Substitutions in a minibinder against an Enterococcus DUF7736 protein

The binder covered a largely hydrophobic surface of a DUF7736 domain-containing protein from Enterococcus, taking in a tyrosine-bearing loop and the helices around it. The binder was a miniprotein of 81 residues, built from helices and strands. All structures and outcomes here were computed rather than measured, so any effect on binding may be mistaken.

Target sequence: MSMTKEEKVILSAYTGYYLTNDFDAIHEYINQILGRTVTIDELFEFEILEEIQRKSKEDFVKVIYS

Starting binder: MEEELFRNLDPRAREKLKEVYEELQEAYEAAERALERGEAEVVKTEGGRVVRFRTEDGELRIPLTPEAIRILREIGRAVFQ

Folding the sequences together gives this model.
């Protein structure tokens, strides 16, 4: 596996596949890109997942072209 | 539409995307196997089922949803077109 933890955090947020066990890192990243604190229960709501994907897209593209 | 995101990838970006695809595919398949073996916990969410299970490196949480399959298929198409 050649991906870094930081890359896995971004990929986890964008795809919804949590590819690292550092769930706090993923949650912190999501709070940062959304600009607010979301609860763990909210993280898997359809509208929140869509917003996460939309807001993480630029970072995901950077991972692909890194 | 994610198709525009992945159009005309250069070879280096395509290889990176292939690594992403392989990671997602491996995780999805591991989640299915963990369920079959009774070694996983299913968490029901508004978006569908999320499977929690242990690996050598710790616990993973992988969705078994139509959306998860759609994302995997779109990335696969971009990698292998």
């Amino acid at each position: 596996m050649s991906m870094t933890k930081e890359e896995k955090v971004i990929l986890s947020a964008y795809t919804g596949y949590y590819l690292t066990n550092d769930f706090d890192a993923i949650h912190e990243y999501i709070n940062q890109i959304l600009g607010r604190t979301v609860t763990i229960d909210e993280l898997f709501e359809f509208e929140i997942l869509e917003e996460i994907q939309r807001k993480s897209k630029e970072d995901f593209v950077k991972v692909i072209y890194s | 539409m994610e198709e525009e995101l992945f159009r005309n990838l250069d070879p280096r970006a395509r290889e990176k995307l292939k690594e992403v695809y392989e990671e997602l595919q491996e995780a999805y398949e591991a989640a299915e196997r963990a369920l079959e073996r009774g070694e996983a916990e299913v968490v029901k969410t508004e978006g569908g089922r999320v499977v929690r299970f242990r690996t050598e490196d710790g616990e993973l949480r992988i969705p078994l949803t139509p959306e998860a399959i759609r994302i995997l298929r779109e990335i696969g198409r971009a990698v292998f077109q």

Each step was compared with the template, the best design up to that point. A "position" always means a place in the binder, while residues written as a letter and number, such as Y17, belong to the target.

1. Substituting K to M at position 16 and E to D at position 59 gave a design far inferior by the score. No reliable pose emerged. The lysine, on the second helix, had formed a salt bridge with E7 and lain against V63 and I64, while the glutamate only grazed the target. Methionine is uncharged, so losing the salt bridge was the likelier cause.

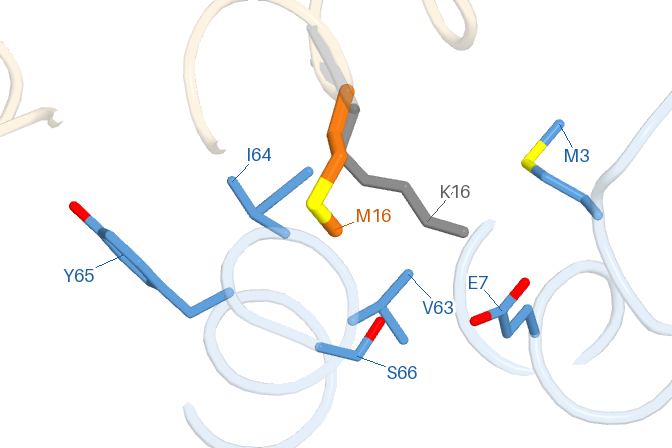
K to M at position 16, laid onto the earlier design's pose near E7, V63 and I64, with the old side chain gray, the new one orange and target residues blue. Each close-up shows one of several predicted models, with close polar atoms joined by dashes; the discussion ignores those that don't recur across predictions.

2. With L to A at position 17, E to Q at position 19 and L to A at position 24, the design underperformed severely in silico. Its placement on the target was uncertain. The first leucine had covered I64, and the second T15, Y17 and L19. Shortening both may have stripped too much hydrophobic surface from the second helix, though no substitution was tested alone.

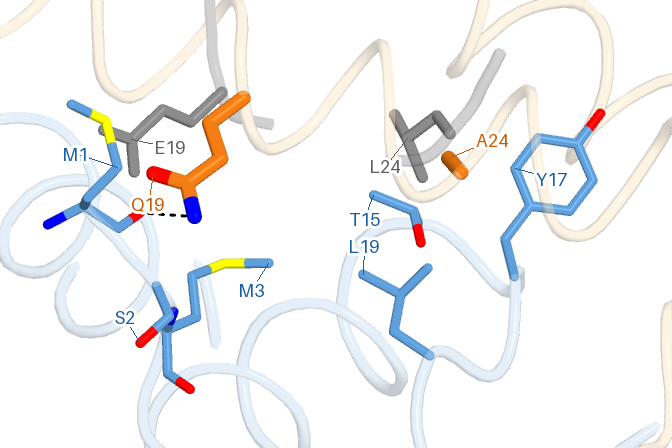
L to A at position 24 and E to Q at position 19, near M3, T15, Y17 and L19.

3. E to M at position 2, E to R at position 46 and I to W at position 69 left the score about level. The loop arginine turned a like-charge encounter with E45 into a salt bridge, and methionine reached Y14, while tryptophan stayed marginal. These plausible contacts brought no net gain, and the template stood.

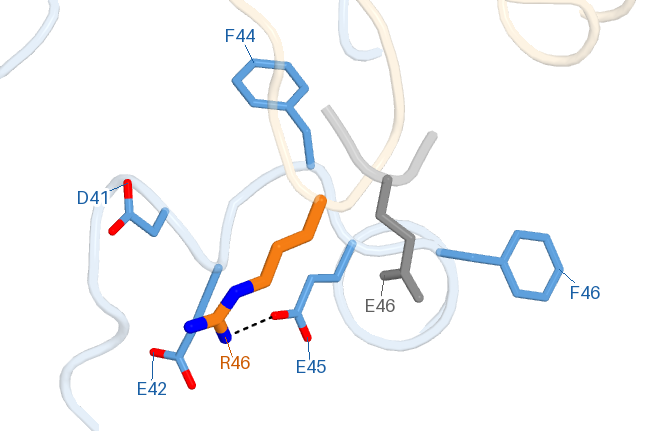
E to R at position 46, beside F44, E45 and F46.

4. E to R at position 46 together with P to V at position 63 outperformed the template in silico. This time arginine paired with E47. Valine, on the third strand, has the backbone NH that proline lacks, and it formed a backbone hydrogen bond with G16 while reaching F44 and L49. Since the arginine had also appeared in the neutral step 3, valine probably mattered more. This design became the template.

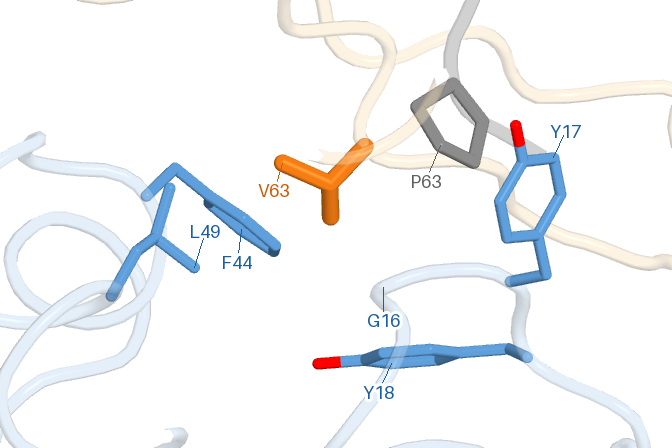
P to V at position 63, among G16, F44 and L49.

5. The pair E to V at position 2 and L to F at position 72 was expected to reduce affinity. Valine gave up the glutamate's contact with K57 and only brushed Y14, while phenylalanine met Y17 just as leucine had. Position 19 also lost hold of S2 and M3, so the cost may have been partly indirect.

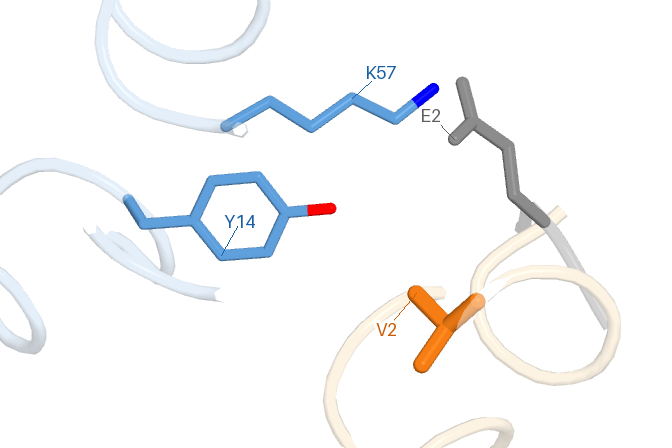
E to V at position 2, near Y14 and K57.

6. L to F at position 9 and V to L at position 20 proved far inferior by the score. The loop leucine had rested on Y65, but phenylalanine found no lasting partner. The new leucine at position 20 kept L11 and added F60, while position 23 lost L19. Extra bulk may have disturbed the seating of the second helix.

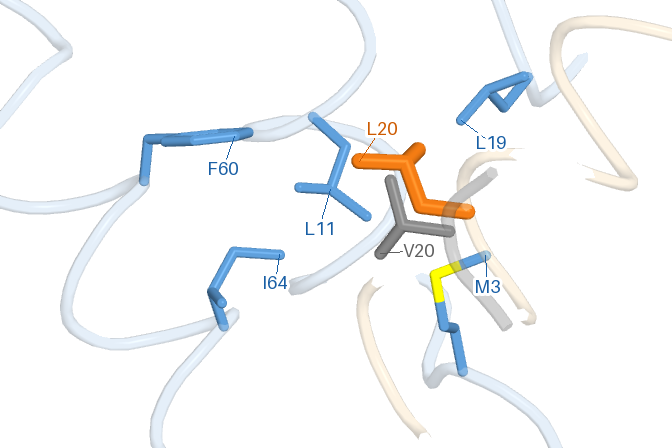
V to L at position 20, facing L11, F60 and I64.

7. A design with L to I at position 5, A to V at position 13 and E to V at position 19 underperformed in silico. Isoleucine traded K57 for F60, and position 13 stayed on Y65, although position 9 left it. Valine at position 19 could not reproduce the glutamate's hydrogen bonds to the S2 and M3 backbone, a plausible source of the decline.

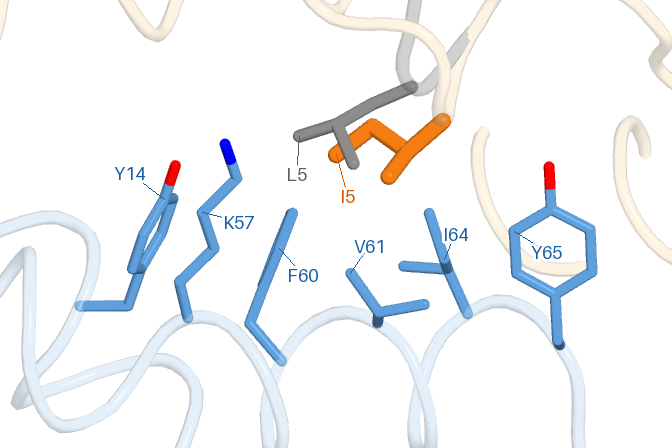
L to I at position 5, near K57, F60, V61 and Y65.

8. E to L at position 2, E to R at position 19 and R to I at position 61 were together expected to enhance affinity. Position 2 moved from K57 to the hydrophobic F60, and the nearby phenylalanine at position 6 gained V61, I64 and Y65. Arginine hydrogen-bonded to the M1 backbone. Isoleucine kept the strand's contacts with Y18 and F23, and its branched, nonpolar shape may have suited those rings. All three passed into the template.

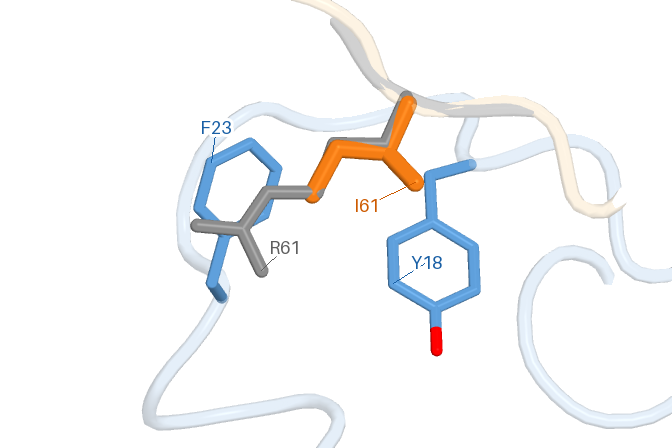
R to I at position 61, against Y18 and F23.

9. L to F at position 5 with I to V at position 61 was inferior by the score. Phenylalanine added V61, and valine retained Y18 and F23, while position 57 lost its hydrogen bond to N21. The smaller valine may have filled its site less well, but the contacts offered no clear explanation.

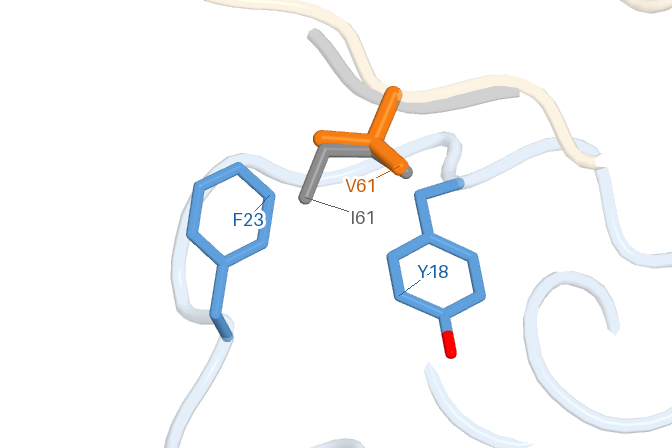
I to V at position 61, against Y18 and F23.

10. Introducing L to R at position 60, I to A at position 62 and A to R at position 68 gave a design superior by the score. Position 60 gained T20, while position 62 mostly withdrew from Y17. On the third helix, arginine at position 68 kept the alanine's contacts with Y17, added T15 and hydrogen-bonded to the backbone of Y14 and L49. A long donor reaching backbone carbonyls was an attractive explanation, though it was not isolated. The template took on all three.

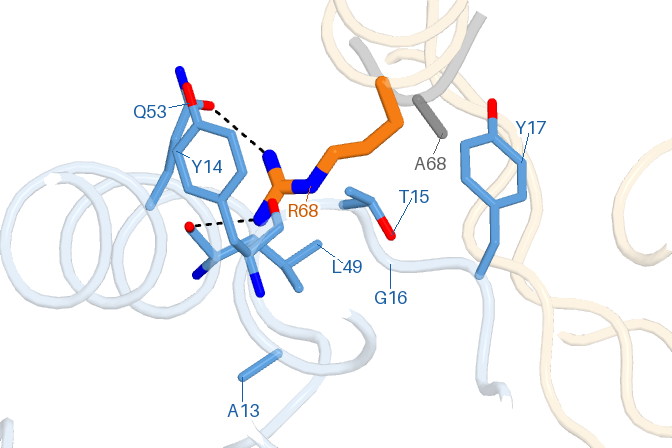
A to R at position 68, near Y14, T15, Y17 and L49.

11. L to D at position 5 and V to R at position 43 were expected to leave affinity about unchanged. New salt bridges formed with K57 and D41 respectively, but position 67 lost Q53. Exposed charge pairs often gain little over contact with water, which may explain the tie. The template stayed.

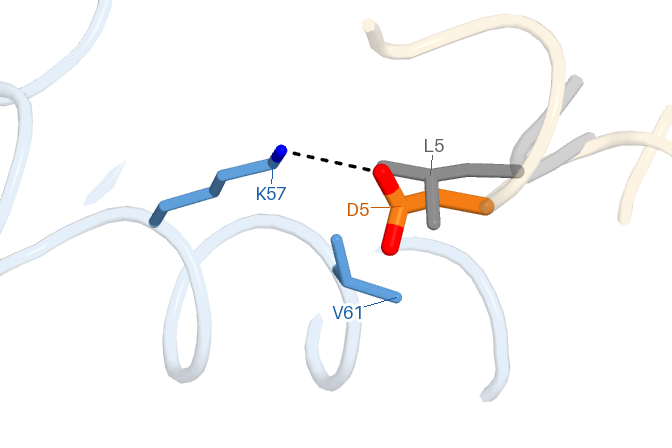
L to D at position 5, beside K57 and V61.

12. After E to V at position 23 and D to E at position 57, performance in silico was much the same. Valine touched M3 and L19 as glutamate had, suggesting that this contact needed no charge. Position 57 lost its backbone hydrogen bond to N21 without evident cost. Neither substitution was kept.

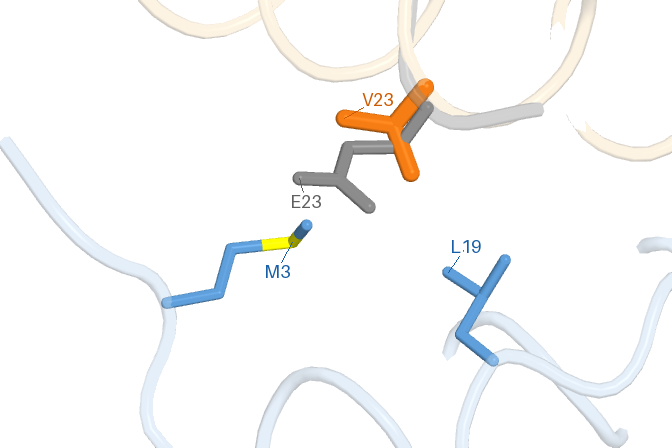
E to V at position 23, against M3 and L19.

13. R to W at position 46, I to F at position 69 and L to M at position 72 underperformed the template in silico. Tryptophan lay against E45 and F46 but forfeited the E47 salt bridge. Methionine stayed on Y17, but positions 68 and 69 lost their backbone hydrogen bonds to it. Either polar loss could have contributed.

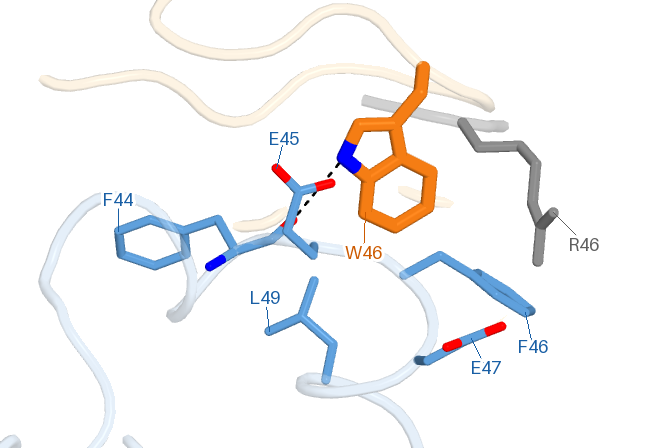
R to W at position 46, beside E45, F46 and E47.

14. The score hardly moved with L to A at position 9, E to M at position 23 and L to A at position 24. The first two kept their partners, while position 24 lost T15 and L19 but retained Y17. Its tolerance of alanine here hinted that position 17 had mattered more in step 2, although the template had changed since then. None was carried forward.

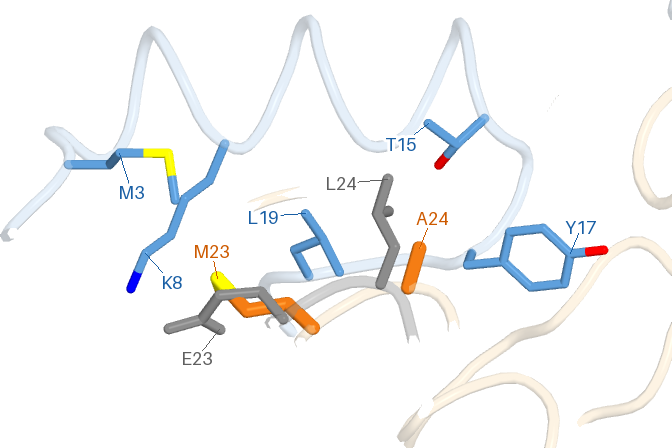
E to M at position 23 and L to A at position 24, near M3, T15, Y17 and L19.

15. R to N at position 60 and V to W at position 63 were expected to reduce affinity sharply. Asparagine exchanged T20 for a hydrogen bond to the Y18 backbone. Tryptophan kept the G16 bond but left F44 for Y18 and L43, and neighboring positions 46 and 61 lost F46 and F44. The ring was probably too large for this site.

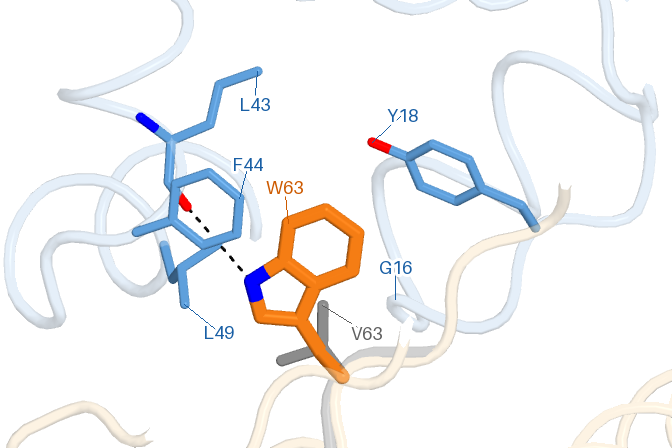
V to W at position 63, among G16, Y18, L43, F44 and L49.

16. A variant with R to K at position 12, A to D at position 13 and V to L at position 63 matched the template in silico without replacing it. Lysine lost the hydrogen bond to S66, and aspartate remained on Y65. Leucine preserved valine's contacts with G16, F44 and L49, suggesting room for a slightly larger aliphatic group.

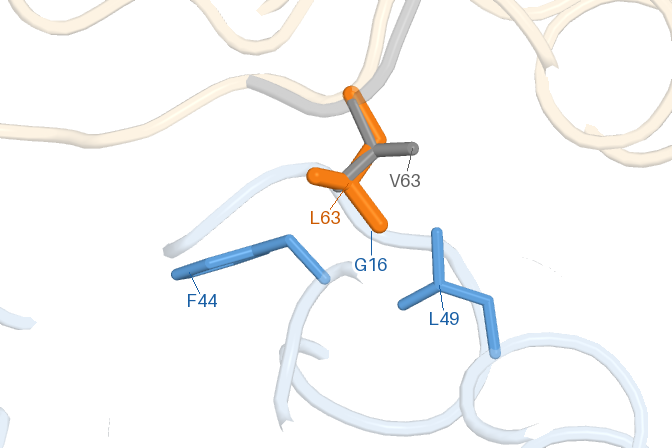
V to L at position 63, among G16, F44 and L49.

17. K to R at position 16, L to E at position 24 and E to R at position 67 were neutral by the score, so the template remained. Arginine at position 16 preserved the E7 salt bridge and the hydrogen bonds to V63 and S66, consistent with either basic residue serving there. Position 24 hydrogen-bonded to T15 and position 67 paired with E50, without net benefit.

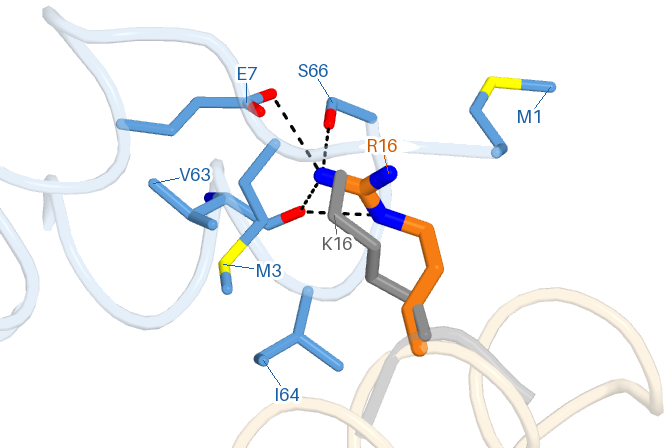
K to R at position 16, near E7, V63 and S66.

18. Combining D to T at position 57 with V to S at position 63 was inferior by the score. Position 57 still bonded to N21. Serine added a hydrogen bond to G16 but no longer reached F44 or L49, and the polar gain apparently did not repay the lost hydrophobic contact.

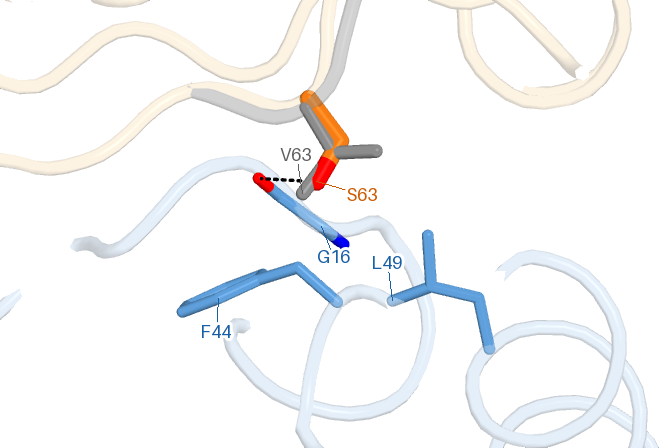
V to S at position 63, near G16, F44 and L49.

19. K to A at position 16, V to I at position 50 and E to D at position 59 were expected to reduce affinity. Isoleucine stayed on F44, and position 59 remained peripheral. Alanine lost the bonds to E7, V63 and S66, and position 6 slipped off I64 and Y65. This again implicated the positive charge, although the same aspartate had also been present in step 1.

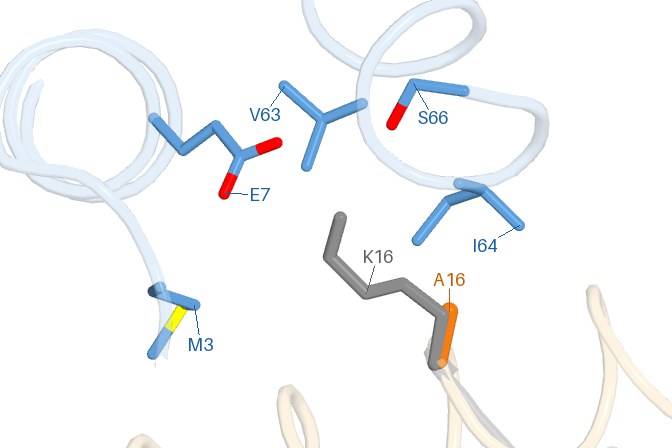
K to A at position 16, near E7, V63, I64 and S66.

The best design was the template from step 10, carrying the substitutions of steps 4, 8 and 10. It far outperformed the starting binder in silico, and its interface was predicted with confidence.

Final binder: MLEELFRNLDPRAREKLKRVYEELQEAYEAAERALERGEAEVVKTRGGRVVRFRTEDGERIAVLTPERIRILREIGRAVFQ

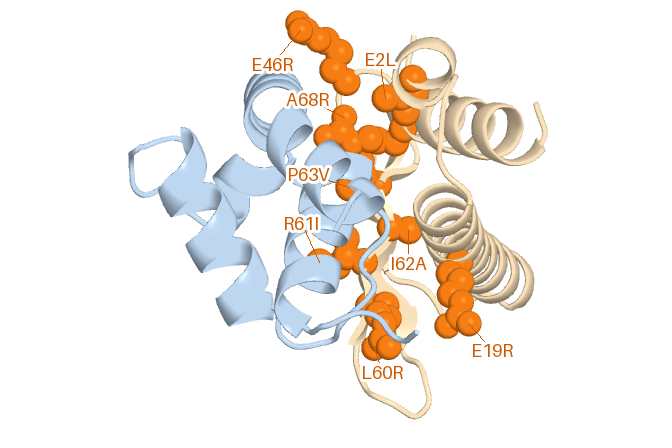
The final complex, with the target pale blue, the binder pale orange and the side chains that differ from the start as orange spheres.

The predictions favored a binder whose third strand hydrogen-bonded to the backbone of G16 and Y18, with isoleucine at position 61 against Y18 and F23, and valine or leucine at position 63 against F44 and L49. They also favored nonpolar side chains at positions 2, 6, 17 and 20 over L11, F60 and I64. Around this core, the preferred designs had lysine or arginine at position 16 for E7, arginine at position 46 near E47, and arginine at position 68 reaching the Y14 and L49 backbone.

Most of these preferences were inferred from combined substitutions. On that evidence, the choices to avoid were an uncharged position 16, a bulky or small polar residue at position 63, and enlarging positions 9 and 20 together. Positions 23 and 24 tolerated varied chemistry, and extra salt bridges at the rim brought no predicted gain.